A binder for this site has to solve a problem of mixed chemistry. The surface is largely helical, and its greasy side chains lie close to acidic, basic and amide groups, so covering the first without stranding the others away from water takes careful placement. The target is a dATP/dGTP diphosphohydrolase N-terminal domain-containing protein from Selenomonas, and the binder is a 64-residue helical minibinder. Every structure and every effect on binding described here comes from computation, and none has been measured.

Target: MEQQKYPQDEEQNEYRYISASWLDEIAKGLTKGAAKHPGETWRTIPSDEHLSRAMRHINLYRLGDRSEPHIINASMRLMMAFCTTRNEEVMDMLGLSYEEAESK

Starting binder: MPERELSPEEESLVEKYYRAFRAVGSDSEYGRMSVEELKRLVRRDPQALDRILDDAVRAVAAAR

The starting design cannot be placed on the target with confidence. Each variant is compared with the parent, meaning the best design up to that point. Replacements are always in the binder.

K16L+V60I is predicted to strengthen binding greatly. The binder now takes up a defined position, with L16 in helix 1 lying against the target's V90 and M91, and I60 in helix 3 against its V90 and M93. Leucine removes a charge that would be costly to bury there, and isoleucine reaches a carbon farther than valine. Both plausibly suit this nonpolar patch, though the credit cannot be divided. This variant becomes the parent.

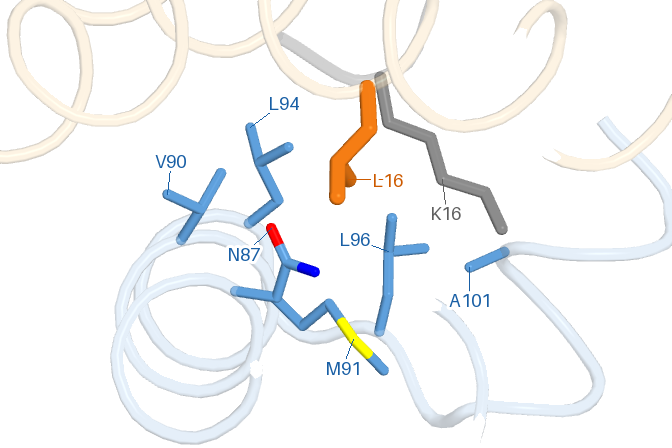
K16L beside target V90, M91 and their neighbours, with the old side chain in gray, the new one in orange and target residues in blue. Only one of the repeated predictions is pictured each time, with dashes for its possible hydrogen bonds; the text counts only contacts that most of the models share.

L49R+I60V is predicted to bind much worse, and no reliable placement survives. In the parent, L49 of helix 3 leans on the target's R43, so an arginine would set one positive charge beside another. Returning to valine also shortens the side chain that covers target V90 and M93. Either could be responsible.

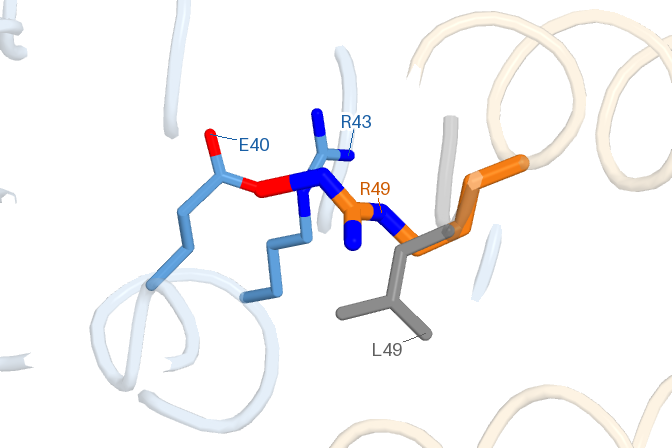
L49R with target E40 and R43.

R19Q+A20S underperforms badly in silico. In helix 1, R19 grazes the target's L94, L96 and K104, whereas glutamine reaches only L94. Serine keeps alanine's light contact with target V90, M93 and L94, but brings a hydroxyl to a greasy surface. Lost reach and misplaced polarity are both candidates, although such faint contacts hardly account for so large a drop.

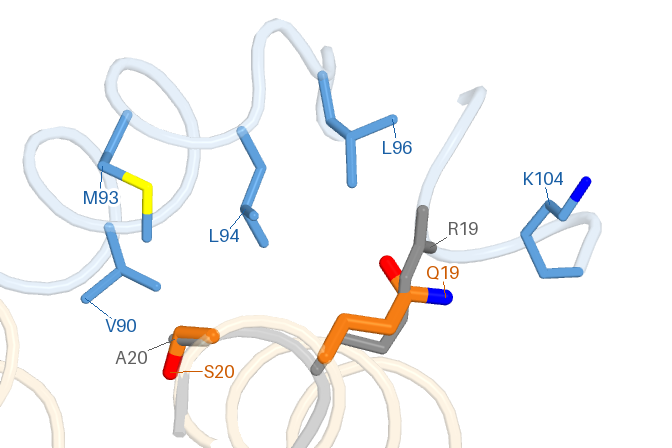
R19Q+A20S with target V90, M93, L94, L96 and K104.

E9N+R19M is expected to hurt. E9, early in helix 1, rests on the target's T41 and T44. Asparagine keeps T44 and hydrogen-bonds to the backbone of target G39, while the binder's E10 loses its hold on that glycine. Methionine at 19 still brushes L94 and L96 but no longer K104. The new hydrogen bond apparently does not make up for what the pair gives away.

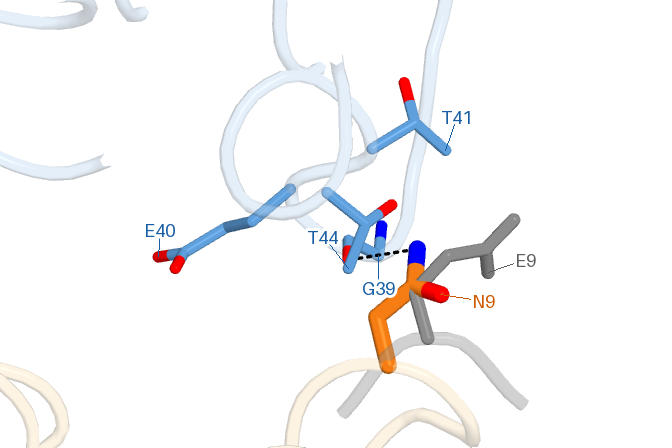
E9N with target G39, E40, T41 and T44.

With E10K+Y17L, predicted binding weakens sharply and the binder's position becomes uncertain. The parent's E10 sits against target G39 and E40, where lysine might seem the better electrostatic match. But Y17, also in helix 1, both lies against and hydrogen-bonds to the target's N87, and a leucine side chain cannot make that bond. Losing the tyrosine is a reasonable suspect, though not an isolated one.

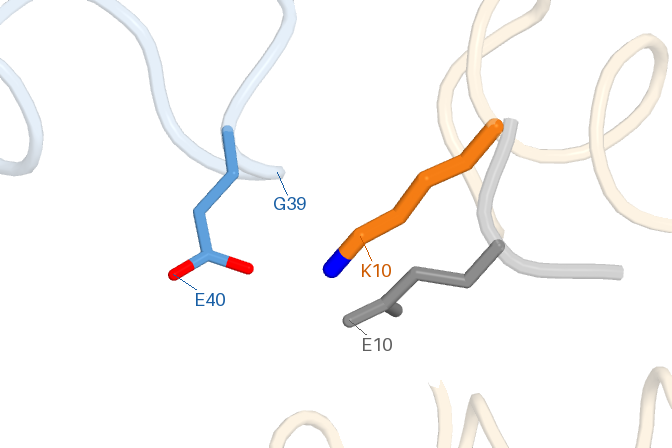
E10K with target G39 and E40.

R19L+L49V is predicted to be harmful. Leucine at 19 retains only a glancing contact with the target's L94, while valine at 49 still meets its R43. The binder's E10 also ends up near the like charge of target E40. Every variant that removes R19 has fared worse, which suggests that its length or polar tip matters, but each carries a second replacement.

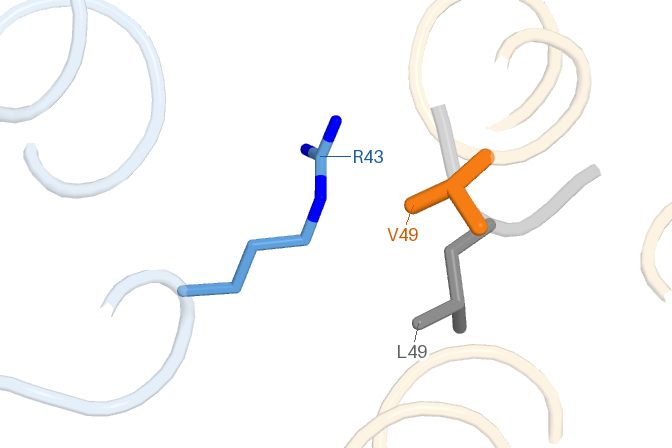
L49V with target R43.

Y17L+I60L is predicted to weaken binding severely, leaving no dependable model of the complex. Again the hydrogen-bonding partner for target N87 is gone. Leucine at 60 has isoleucine's volume but branches differently, and may fit less well over target V90 and M93. Y17L is common to both variants of this position, which adds to the suspicion without clearing I60L.

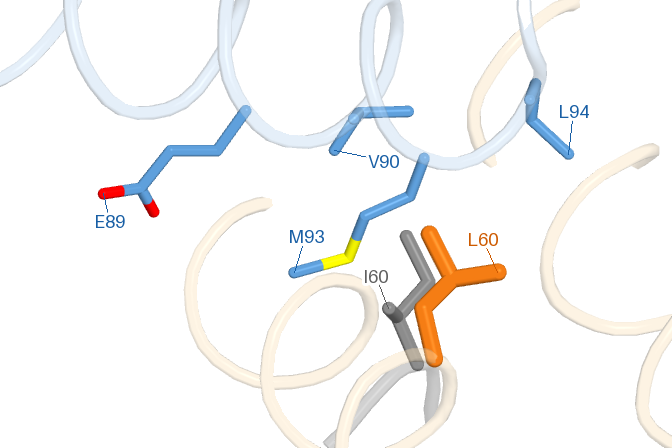
I60L with target E89, V90, M93 and L94.

L16A, on its own, is predicted to bind worse. Alanine keeps the contact with the target's M91 but cannot reach V90, which the binder's Y17 now touches. Binder V24 comes away from target M93, and binder E9 and E10 approach the acidic E102 and E40 of the target, respectively. The leucine's bulk therefore seems to matter, both for covering the patch and for seating helix 1.

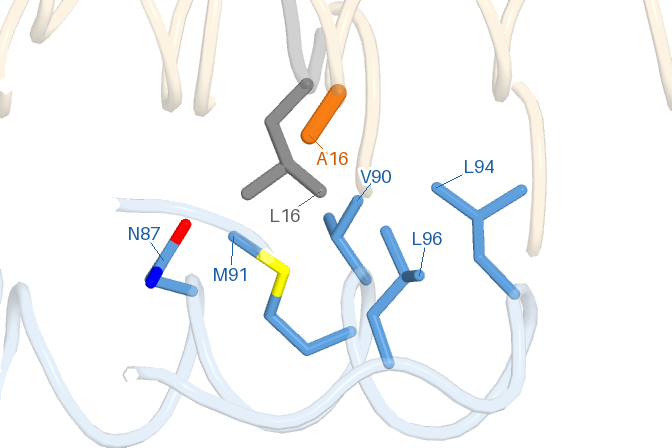
L16A with target N87, V90, M91, L94 and L96.

E9P is predicted to be harmless, with no real gain either. Proline holds on to the target's T41 but not T44, and binder E10 slips off target G39. Proline is often tolerated near the start of a helix, and these peripheral contacts appear to count for little. The parent stays as it is.

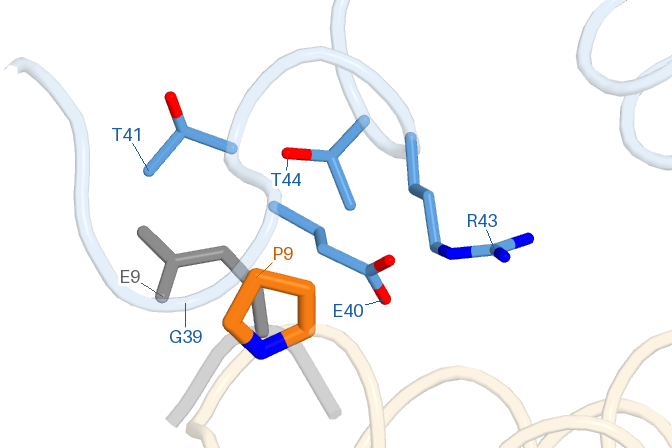
E9P with target G39, E40, T41, R43 and T44.

S12A+D50G is expected to hurt considerably. S12 in helix 1 skims the target's A101 and E102, and alanine makes no lasting contact. D50 in helix 3 skims target R43 and C83, and glycine keeps only R43. Binder S7 also loses its hydrogen bond to the backbone of target G39. Glycine may loosen the helix, and it removes a negative charge from beside an arginine.

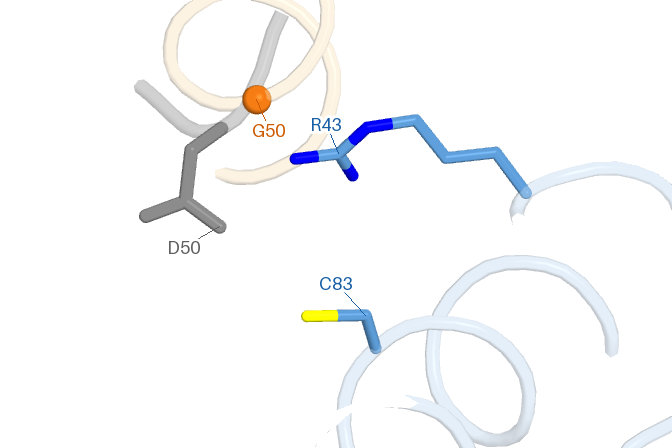
D50G with target R43 and C83.

E10D+L53E underperforms by a wide margin in silico, and the binder no longer settles in a trustworthy position. Aspartate shortens the side chain that meets target G39 and E40. L53 in helix 3 lies against the target's C83, R86 and N87, and a glutamate there could be partly buried, at a cost that the nearby arginine may not repay.

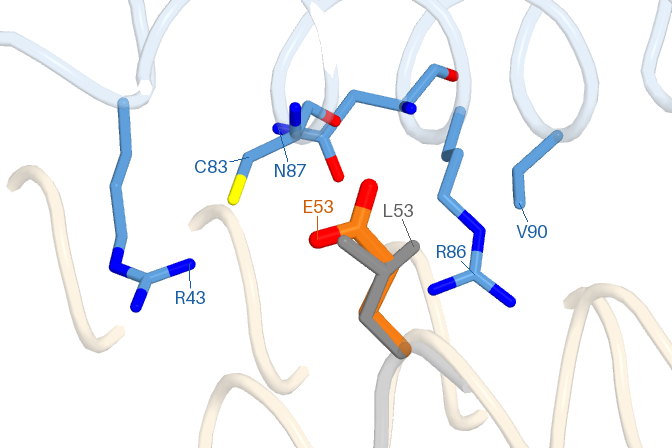
L53E laid onto the parent's pose, with target R43, C83, R86, N87 and V90.

D50M is predicted to be very harmful, again with no credible placement. Since this is a single replacement, the aspartate matters more than its faint contacts with target R43 and C83 imply. Both methionine and the earlier glycine remove its charge, so attraction to the target's neighbouring arginines is a plausible explanation.

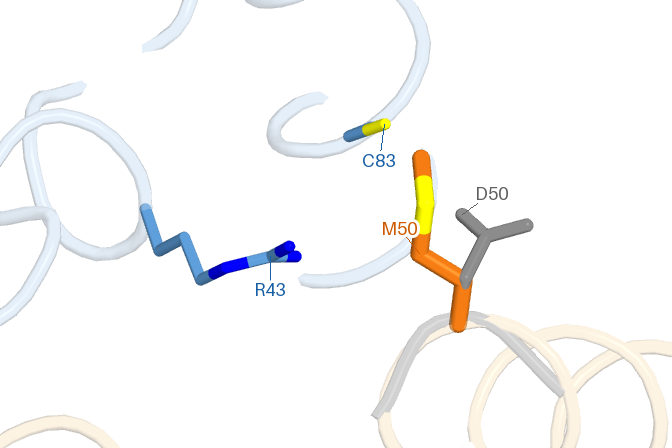
D50M with target R43 and C83.

E15R is predicted to strengthen binding. The glutamate in helix 1 has no consistent partner on the target, whereas arginine extends to lie along the target's K104. Two basic residues are not an obvious match, so this contact alone explains little. The charge reversal may suit the acidic E100 and E102 on the same stretch of the target. This variant becomes the parent.

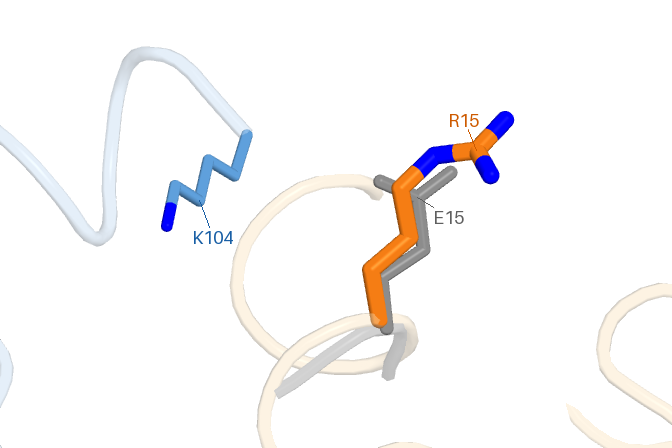
E15R with target K104.

S12V+L53A outperforms that parent in silico. S12, which by now hydrogen-bonds to the backbone of target A101, gives way to a valine nestled against target Y98 and E102. Alanine at 53 gives up C83 and N87 and only brushes R86. Binder E9 gains target E40 and R43, while binder S7 and E10 leave G39, and E10 nears the like charge of E40. Nonpolar contact at 12 may be the gain, or a small, uncharged residue at 53 may let the helices reseat. Both replacements are carried forward.

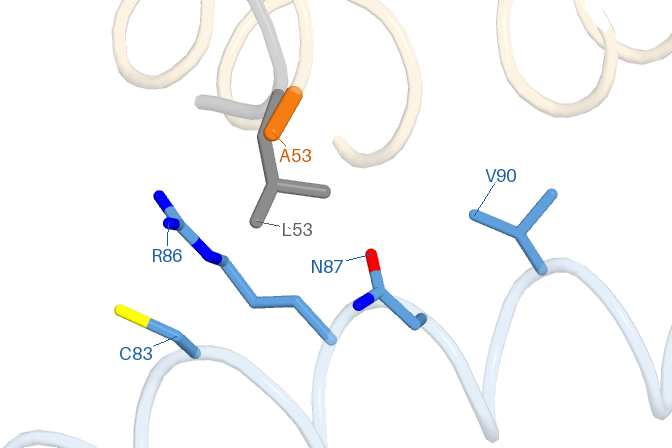
L53A with target C83, R86, N87 and V90.

E9P, in this new background, leaves predicted binding essentially unchanged. The glutamate now touches the target's E40, T41, R43 and T44, and proline touches G39 and R43 instead. A well-connected residue is evidently not always an important one. The parent keeps E9.

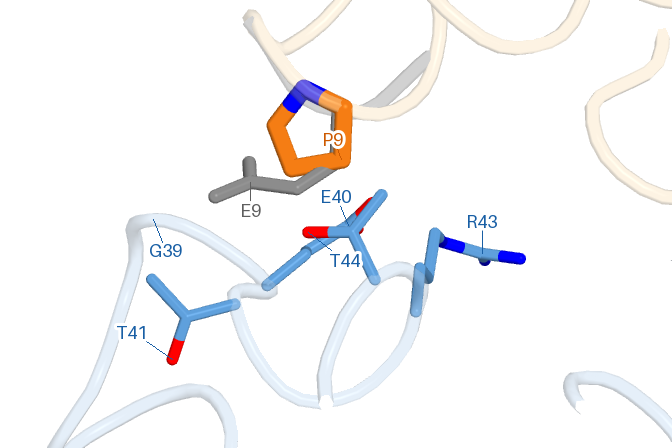
E9P with target G39, E40, T41, R43 and T44.

G31A+V57A is expected to help. Position 31 is in a binder loop and stays clear of the target either way, so alanine might act by limiting flexibility. At 57 in helix 3, alanine meets the target's R86 just as valine does. Farther along, binder I60 gains target L94 and binder R64 hydrogen-bonds to the backbone of target E89, while binder L13 and L16 leave target N87. Less bulk may let the end of helix 3 settle closer, though neither replacement is tested alone. This becomes the parent.

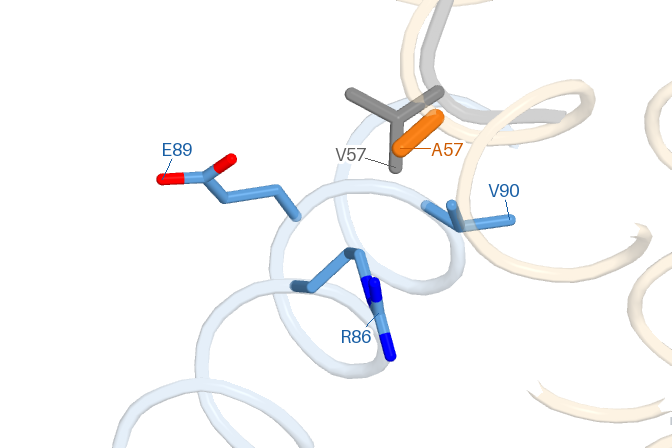
V57A with target R86, E89 and V90.

A20L+L49V is predicted to bind far worse. Leucine turns alanine's slight contact with target V90 and L94 into full contact with V90, M93 and L94, and valine at 49 still meets target R43. However, binder Y17 no longer lies against target N87 and binder E9 leaves E40 and R43, even as binder S7 regains G39 and binder L13 regains N87. The larger residue at 20 may prop helix 1 out of place, but L49V has appeared in a weaker variant before and could share the blame.

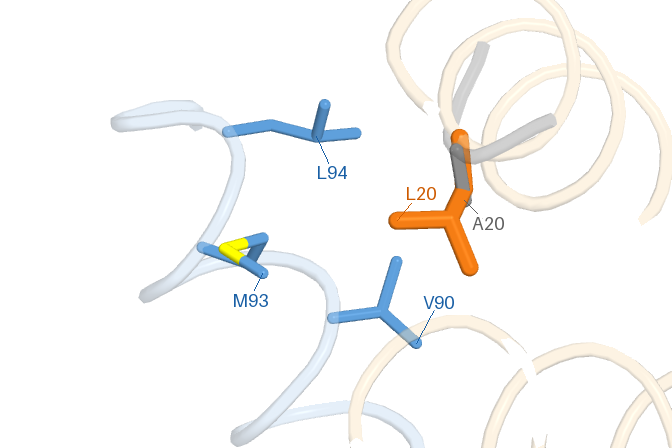
A20L with target V90, M93 and L94.

The best design overall is thus the one reached with G31A+V57A. It carries S12V+E15R+K16L+G31A+L53A+V57A+V60I, is predicted to bind far better than the start, and has a confidently modelled interface.

Final binder: MPERELSPEEEVLVRLYYRAFRAVGSDSEYARMSVEELKRLVRRDPQALDRIADDAARAIAAAR

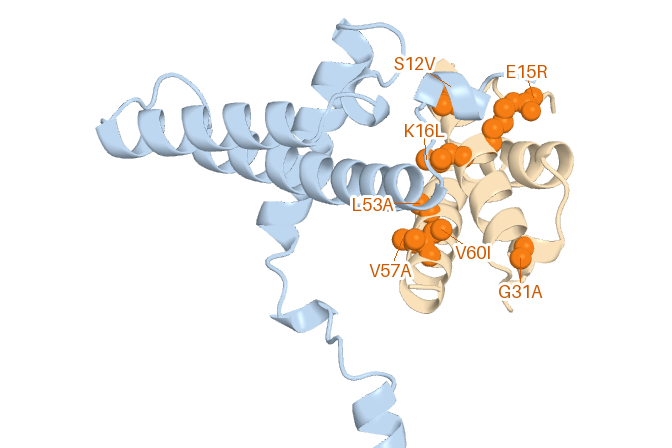
The whole final complex, with the target in pale blue, the binder in pale orange and the side chains that differ from the start as orange spheres.

The predictions favor a binder that covers the target's V90, M91, M93 and L94 with well-fitted aliphatic side chains, leucine at 16 and isoleucine at 60, with V12 and L13 extending the nonpolar contact to target Y98. Around this they favor specific polar partners. In the final model, binder Y17 hydrogen-bonds to target N87, D50 forms a salt bridge with target R86, and R19 and R64 hydrogen-bond to the backbone at target A101 and E89, respectively. Binder R15 now lies against target E102, and L49 against target R43. Alanine is favored at 20, 53 and 57, while position 9 tolerates proline as well as glutamate.

The clearest things to avoid, each predicted from a single replacement, are shrinking L16 and exchanging the acid at 50 for a hydrophobe. Paired replacements also argue, less firmly, against losing Y17 or R19, changing I60 or L49, placing an acid at 53, and putting a polar or bulky side chain at 20.